Fitting an antibody Fv to a helical site on an MPN domain protein

This site posed a problem of mixed chemistry. Charged, polar and greasy side chains lay close together on a helical surface, next to a chain end with exposed backbone groups. Covering the greasy parts of such a surface also strips water from its polar groups, which then need new partners. The target was an MPN domain-containing protein from Gammaproteobacteria, and the binder was an antibody Fv. All structures and binding effects described here came from computation, and none was measured.

Target sequence: MNLLRPRIALLEYEVFMVVFLDSQHKVIAIEEMFRGSISSASVYPREVAKAVLMHNAVAVIFAHNHPSGQTDPSLADKDITHALMNALSLFDVRVLDHFIFGAGPTVSMAERGML

Starting Fv: VH: QVQLTESGPGLVAPSQSLSITCTVSGFSLTFAELHWVRQPPGKGLEWLVVIENGDKKEYNSALKSRLSISKDNSKSQVFLKMNSLQTDDTAMYYCARSTHFDYWGQGTTLTVSS VL: DIELTQSPATLSVTPGDSVSLSCRASQSVSMSMHWYQQKSHESPRLLIKYFGMRSSGIPSRFSGSGSGTDFTLSINSVETEDFGMYFCQQSRNYPLTFGGGTKLEIK

Backbone model:
């Protein structure tokens, strides 16, 4: 995930990134999927699923930034993450992690037992 | 491998204060989200408080004036303190991990009685 | 505070029956609804998280569905080990709240 930090950590707006992975967990692609305030109203599982199928991904990693610098996951961040996990499970696509970038250390939701 | 274990005094007199400890293993307490939940005998579950990374805390507003929570990451322990105990504080007290409570301790019984 | 109302309070069934347990929220909780089983003298066990995802090790006869304010836990072909209490819980807003529970008992 160090590849993403230069791209998104200092942005003044929120972006939602998806890392698409193959069966060996090698990166197929990295896409900015959504921009602006990241919420259930602005993150569309249908669009993520379409991108997953287009890339033939078997796993994904999510990432987004908090322009405020605060990196602790909110209840909303957890809701969005699990909404996407639920949608992708229909295609047997695993969500491996969700990283949150800001001013401090990058947060892994998986390492914190939040998935 | 993930384990949570509560310990407490068992029996306490009304108006006294309580301290209950949750000891965890199998994950890093430093970044984890630990909750306290209680269950009066034969009744439902009531969420009390959470402590998160950076000592961020959220309390059930109905009980906030009587509750405090703290942790010691080096000992993998979370502490619940409750003042001004009344008989209706009699319950099983659980610690649990994450917002969707994926792991629970076995609970510790608190009886508040003369 | 978001109030969760579970119904029925008690559900008496024979093993092999299929059942549905209801949880209604006083306001939308989106997908942030979770379900727990609690057997006598045991801690709650997570069954379903975020309305429809089974927790690790939970049999496929358990499934969750619903939207916004109305959520259902379904048990297809109840087994004898399934009897006990079932609670719903929302994580949309603090304070986190639980439903009053549904007792699933043998007929």
């Amino acid at each position: 995930m160090n590849l993403l930090r230069p791209r998104i950590a200092l942005l003044e707006y929120e972006v939602f990134m998806v890392v698409f992975l193959d069966s060996q967990h090698k990166v197929i692609a990295i896409e900015e999927m959504f921009r602006g305030s990241i919420s259930s109203a602005s993150v569309y599982p249908r669009e993520v699923a379409k991108a997953v199928l287009m890339h033939n991904a078997v796993a994904v990693i999510f990432a987004h930034n908090h322009p405020s610098g605060q990196t602790d996951p909110s209840l909303a961040d957890k809701d969005i993450t699990h909404a996407l996990m639920n949608a992708l499970s229909l295609f047997d696509v695993r969500v491996l992690d969700h990283f949150i970038f800001g001013a401090g250390p990058t947060v892994s939701m998986a390492e914190r037992g939040m998935l | 491998q993930v384990q949570l274990t509560e310990s407490g005094p068992g029996l306490v007199a009304p108006s006294q204060s309580l301290s209950i400890t949750c000891t965890v293993s199998g994950f890093s307490l430093t970044f984890a989200e630990l909750h306290w939940v209680r269950q009066p005998p034969g009744k439902g579950l009531e969420w009390l408080v959470v402590i998160e990374n950076g000592d961020k805390k959220e309390y059930n507003s109905a009980l906030k004036s009587r509750l405090s929570i703290s942790k010691d990451n080096s000992k993998s322990q979370v502490f619940l303190k409750m003042n001004s105990l009344q008989t209706d504080d009699t319950a099983m007290y659980y610690c649990a991990r994450s917002t969707h409570f994926d792991y629970w301790g076995q609970g510790t019984t608190l009886t508040v009685s003369s | 505070d978001i109030e969760l109302t579970q119904s029925p309070a008690t559900l008496s069934v024979t093993p092999g029956d299929s059942v549905s347990l209801s949880c209604r929220a006083s306001q939308s909780v989106s997908m942030s609804m979770h379900w727990y089983q609690q057997k006598s003298h045991e801690s709650p066990r997570l069954l379903i998280k975020y309305f429809g995802m089974r927790s690790s090790g939970i049999p496929s006869r358990f499934s969750g569905s619903g939207s916004g304010t109305d959520f259902t836990l379904s048990i297809n072909s109840v087994e004898t080990e399934d009897f006990g209490m079932y609670f719903c819980q929302q994580s949309r807003n603090y304070p986190l709240t639980f439903g009053g529970g549904t007792k699933l008992e043998i007929k």

Binder residues carry HC or LC for the heavy or light chain, and residues without that tag belong to the target. Numbering is sequential along each chain, so it may differ from standard antibody schemes. A script chose the edits, and each step was compared with the parent sequence, meaning the best design up to that point.

In the starting model, the light chain lay along the target helix running from Leu75 through Lys78, Asp79 and His82 to Asn86. The heavy chain reached Asp72, Lys78 and the stretch from Arg112 to Met114, near the end of the target sequence.

Step 1 was LC Y94I, and when it was modeled the complex was destabilized. LC Tyr94, in CDR-L3, had rested against Leu75. Isoleucine is a reasonable partner for leucine in principle, but it is shorter and branched near the backbone, so it may have failed to replace the broad ring. The variant could not be placed reliably on the target, and the parent sequence was kept.

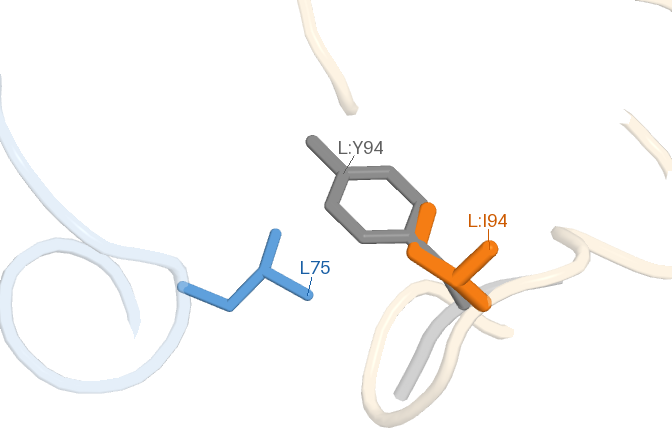
LC Y94I beside the target's Leu75, with the old side chain in gray, the new one in orange and the target in blue. Only one of the repeated predictions is pictured each time, with dashes for its possible hydrogen bonds; some don't hold up in repeat predictions, and the text doesn't count them.

Step 2 introduced LC S32F/M53L, and predicted binding declined sharply. LC Ser32 in CDR-L1 had hydrogen-bonded to Asp79, while LC Met53 in CDR-L2 had lain across His82, Met85 and Asn86. Phenylalanine puts bulk where a hydroxyl served a carboxylate, and leucine lacks methionine's reach and flexibility. With no trustworthy arrangement to inspect, either edit could have been responsible.

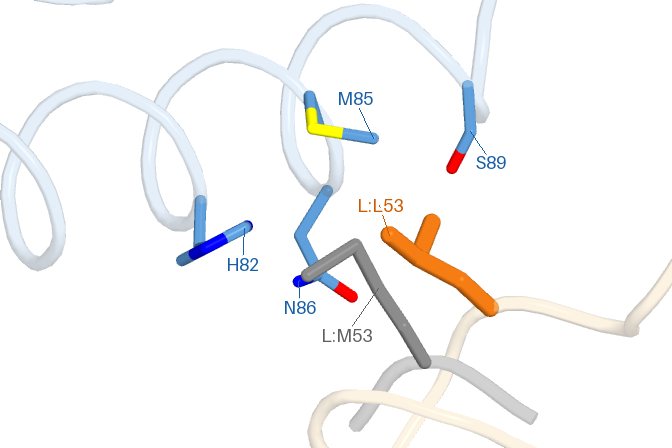
LC M53L with the target's His82, Met85, Asn86 and Ser89.

Step 3 tested LC S32V/Y50D, and the computed verdict was a large loss. Valine again removed the hydroxyl facing Asp79. In CDR-L2, LC Tyr50 had leaned on Lys78 and His82, and aspartate both gave up that ring surface and could have brought a negative charge near Asp79. These were inferences, since the binding geometry became uncertain and the edits were not separated.

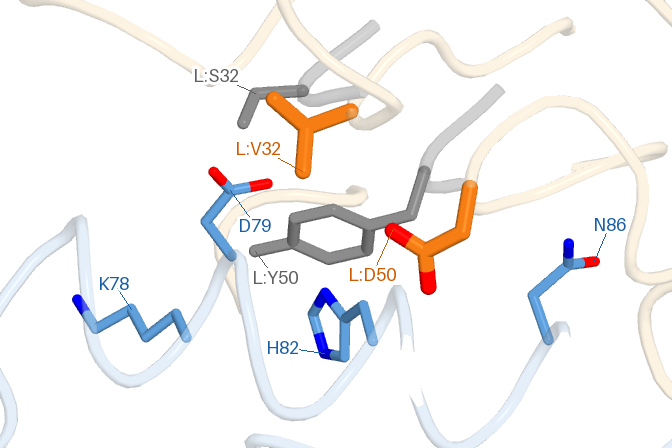
LC Y50D and S32V with the target's Lys78, Asp79, His82 and Asn86.

In step 4, expected binding after HC E33D was on par with that of the parent sequence. The shorter acid in CDR-H1 kept the salt bridge to Lys78, suggesting that either length would serve. HC Asn53 traded its hydrogen bond to Asp72 for contact with Met114, and LC Arg92 gained a hydrogen bond to Ser40. The edit was not carried forward.

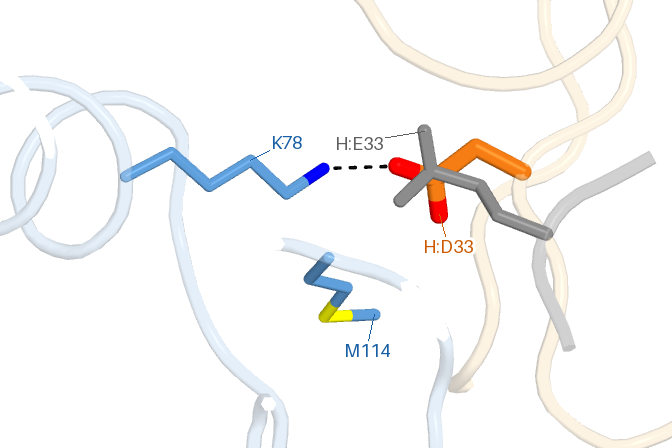
HC E33D with the target's Lys78 and Met114.

When LC Y50M/S91E was modeled in step 5, the complex was strongly destabilized and its geometry was left unresolved. Methionine kept some hydrophobic character at LC position 50 but lost the flat ring against Lys78 and His82. LC Ser91 in CDR-L3 had only grazed Leu75 and Asp79, and a glutamate there risked both crowding and repulsion from that aspartate.

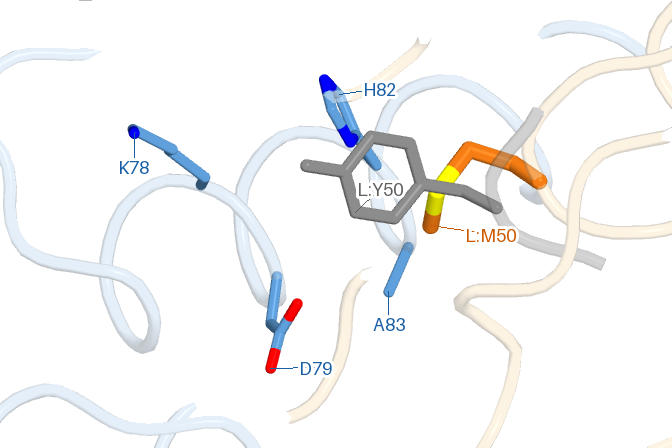
LC Y50M with the target's Lys78, Asp79, His82 and Ala83.

Step 6 brought in LC S91R/N93S, and modeled binding fell steeply, with no dependable placement of the Fv. Both original residues had made only glancing contact, LC Asn93 with Leu75 alone. Arginine might have seemed a good match for Asp79, but it also lay near Lys78 and may have been too large for a space held by serine. The effect of LC N93S could not be separated out.

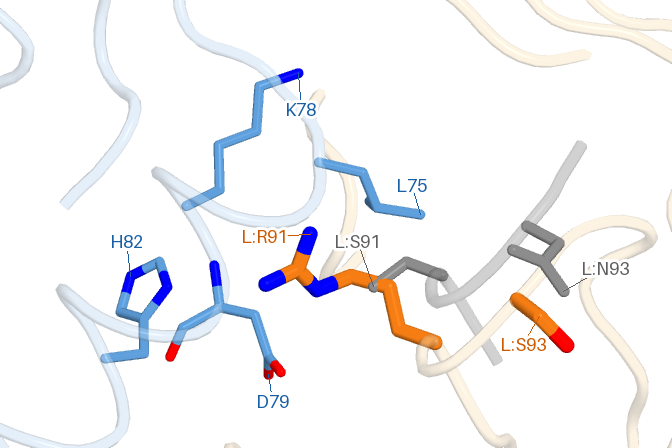
LC S91R and N93S with the target's Leu75, Lys78, Asp79 and His82.

Step 7 tried LC K49N, which came out as a predicted loss. LC Lys49 was a framework residue, yet it had hydrogen-bonded to the backbone of Leu115, the last residue of the target sequence. Asparagine can also donate hydrogen bonds, but it is uncharged and much shorter, and probably could not span the gap. No convincing complex emerged to check this against.

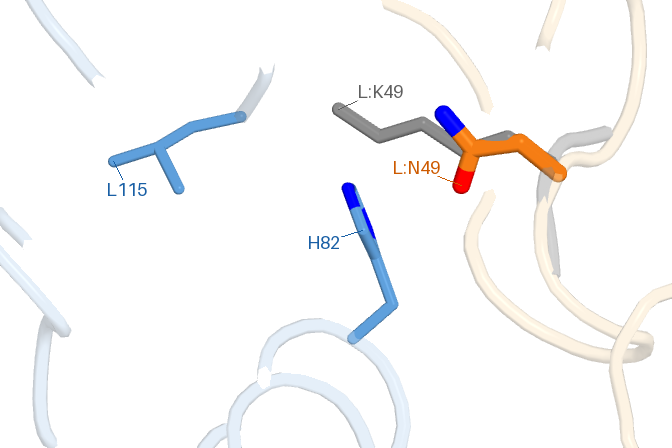
LC K49N with the target's His82 and Leu115.

In step 8, computed binding after LC Y94P was worse than that of the parent sequence, and the docking was again uncertain. Proline removed the ring that had covered Leu75 and also restricted the loop backbone. Together with the isoleucine result, this suggested that a smaller nonpolar residue could not stand in for this tyrosine.

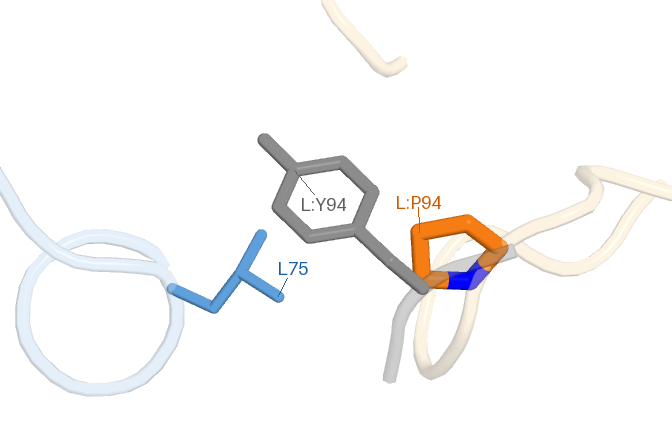
LC Y94P beside the target's Leu75.

When LC N93Y was modeled in step 9, the complex was greatly stabilized, and this variant became the parent sequence. The tyrosine only brushed Leu75, as the asparagine had, so its own contacts did not explain the gain. The difference appeared around Asp79, which lost its salt bridge with LC Arg92 but gained hydrogen bonds from LC Ser30 and the backbones of LC Met31 and LC Ser32. Hydroxyls and backbone amides suit a carboxylate well, and the ring may have helped indirectly by settling CDR-L1 against it.

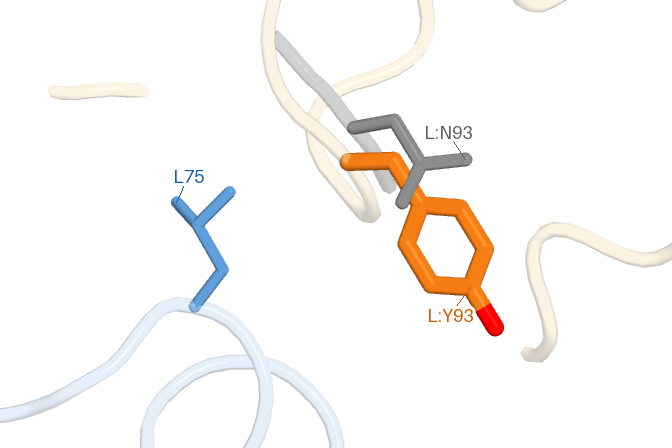
LC N93Y beside the target's Leu75.

Step 10 added LC F51V, predicted binding improved, and the edit was carried forward. By then LC Phe51 in CDR-L2 made only slight contact with Asn86. Valine made no lasting contact with the target, and HC Thr99 lost its hydrogen bond to Lys78. The contacts therefore offered no clear explanation, although removing an underused ring may have let the loop sit more comfortably.

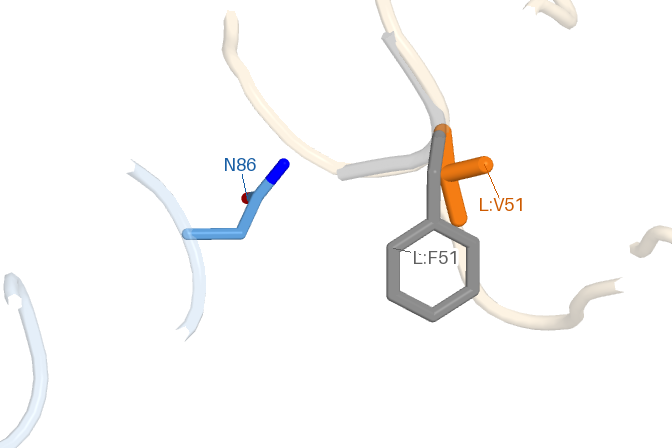
LC F51V beside the target's Asn86.

Step 11 combined HC F31Y with LC Y50L, and the computed verdict was a heavy loss. HC Phe31 in CDR-H1 had rested on Arg112, and tyrosine merely added a hydroxyl. LC Tyr50 had covered Lys78 and His82 while its backbone bonded to Asn86. Losing that ring seemed the likelier cause, given the other replacements there, but it was never tested alone and this variant had no reliable bound structure.

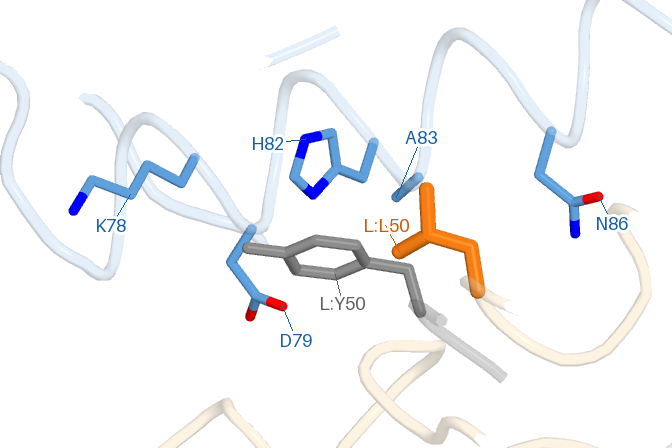
LC Y50L with the target's Lys78, Asp79, His82, Ala83 and Asn86.

In step 12, expected binding after LC S91I/Y94L was far worse than that of the parent sequence. LC Ser91 had skimmed Leu75, and LC Tyr94 had pressed against it. More aliphatic surface near a leucine sounds attractive, but this pair enlarged a small residue and removed the ring together. Either could have disturbed CDR-L3, and the model could not settle how the variant sat.

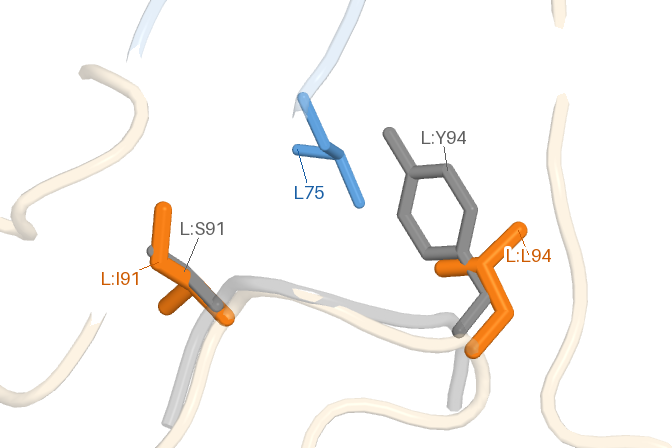
LC Y94L and S91I near the target's Leu75, with the variant laid onto the earlier design's pose.

When LC R92V was modeled in step 13, the complex was destabilized. Even without its salt bridge, LC Arg92 had lain against Ala76 and Asp79, whereas valine only just reached Leu75. HC Thr99 regained its bond to Lys78, but the backbone bond from LC Tyr50 to Asn86 disappeared. A long, positive side chain appeared to suit this acidic spot better than a short, neutral one.

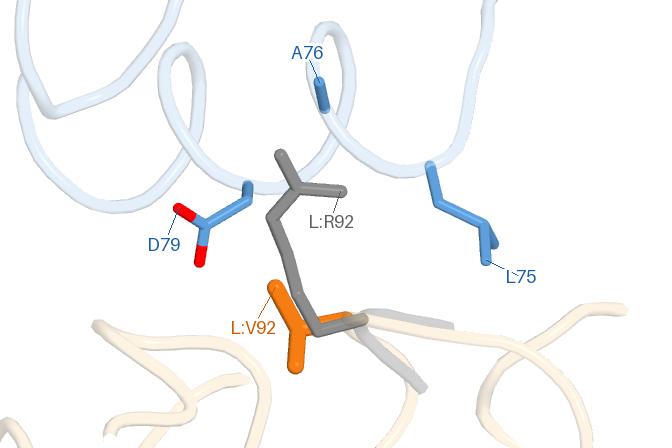
LC R92V with the target's Leu75, Ala76 and Asp79.

With HC F101H in step 14, predicted binding held steady. Neither residue at this CDR-H3 position kept contact with the target. The bond from HC Thr99 to Lys78 returned without evident benefit, and the parent sequence stayed as it was.

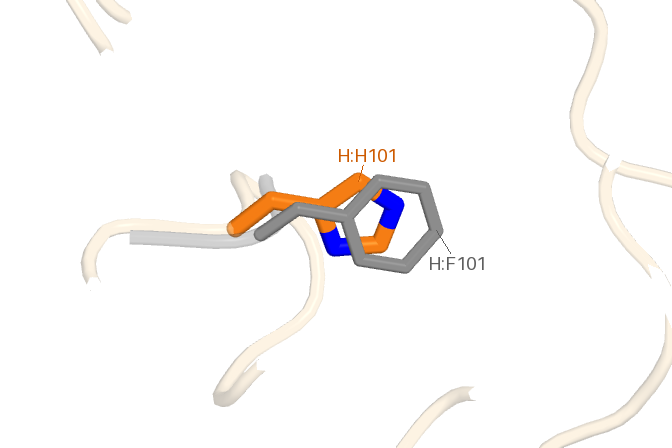
HC F101H, with no target residue close enough to be drawn.

Step 15 tested HC A32Q, and the computed verdict was neutral. Alanine at this CDR-H1 position had no stable contact, while glutamine reached the backbone of Arg112 with a hydrogen bond. However, HC Glu52 came close to the like-charged Asp72, and LC Tyr50 lost its backbone bond to Asn86. These effects may have canceled, and the variant was set aside.

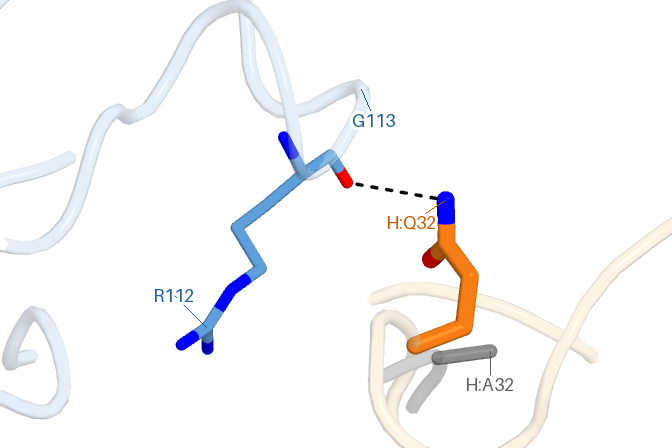
HC A32Q with the target's Arg112 and Gly113.

In step 16, modeled binding after HC A32Q/T99D was better than that of the parent sequence, and both edits were kept. The Fv shifted on the target. HC Gln32 bonded to the backbone of Glu111, and HC Phe31 moved from Arg112 to Glu111. LC Lys49 gained packing against Leu115, and LC Tyr50 bonded to the backbone of Met114. In exchange, HC Glu33 lost its salt bridge to Lys78 and HC Asn53 its bond to Asp72.

HC Thr99 in CDR-H3 had rested on Leu75, but the aspartate held no steady contact. Because glutamine alone had been neutral, the gain seemed to need HC T99D, perhaps to favor the shift toward the target's tail. Whether that edit would have sufficed alone was not tested.

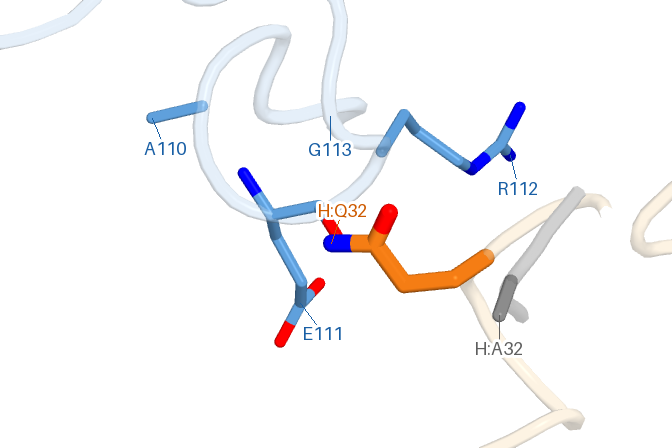
HC A32Q with the target's Ala110, Glu111, Arg112 and Gly113, with the old binder laid onto the new pose.

When HC F31K with LC V51I was modeled in step 17, the stability of the complex was essentially unaffected. Lysine kept the packing against Glu111 and added a salt bridge, while isoleucine, like the valine in this pose, only grazed Asn86. LC Met31 lost its contact with Asn86. The new ion pair may have gained little over solvation by water, or been offset by the other changes. Neither edit was kept.

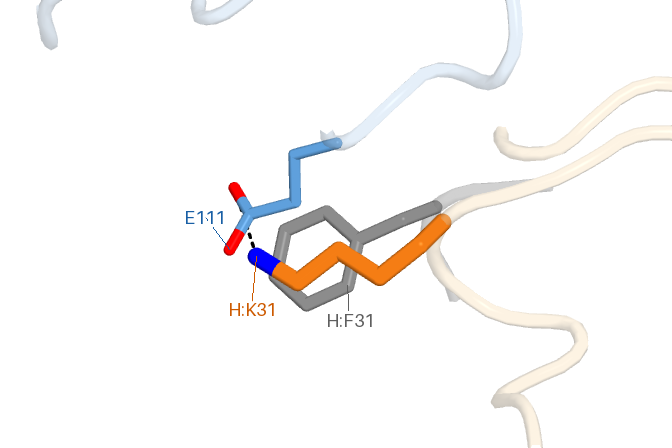
HC F31K beside the target's Glu111.

The best design overall was the one from step 16, carrying LC F51V/N93Y and HC A32Q/T99D. It was predicted to bind far better than the starting Fv, with a confidently modeled interface.

Final Fv: VH: QVQLTESGPGLVAPSQSLSITCTVSGFSLTFQELHWVRQPPGKGLEWLVVIENGDKKEYNSALKSRLSISKDNSKSQVFLKMNSLQTDDTAMYYCARSDHFDYWGQGTTLTVSS VL: DIELTQSPATLSVTPGDSVSLSCRASQSVSMSMHWYQQKSHESPRLLIKYVGMRSSGIPSRFSGSGSGTDFTLSINSVETEDFGMYFCQQSRYYPLTFGGGTKLEIK

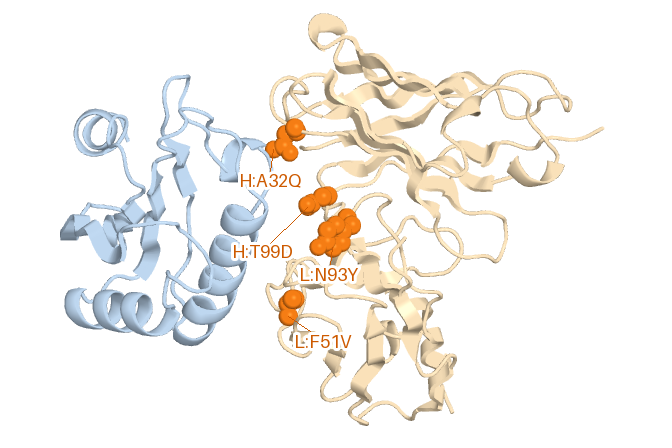
The whole final complex, with the target in pale blue, the binder in pale orange and the side chains that differ from the start as orange spheres.

For this target, the predictions favored a light chain that gave Asp79 polar partners and covered the neighboring helix. In the final model, LC Ser30 hydrogen-bonded to Asp79, and LC Arg92 again formed a salt bridge with it while lying against Leu75. The ring of LC Tyr50 covered His82, Met114 and Leu115, and the flexible LC Met31 and LC Met53 between them spanned His82, Met85, Asn86 and Ser89. Tyrosine at LC position 93 and valine at LC position 51 were favored, apparently for indirect reasons.

The predictions also favored hydrogen bonds to the backbone of the target's tail, from HC Gln32 to Glu111, HC Ser98 to Gly113, LC Tyr50 to Met114 and the long LC Lys49 to Leu115. The glutamine helped only when accompanied by HC Asp99. Salt bridges were a weaker guide, since the one to Lys78 was given up in an improved design and a new one to Glu111 came with no net gain.

The edits to avoid, by these predictions, were shortening LC Lys49 or LC Arg92 and replacing LC Tyr94 with a smaller nonpolar residue. Every variant that removed the LC Tyr50 ring or enlarged LC Ser32 or LC Ser91 also fared far worse, though each carried a second edit, so those warnings were less certain.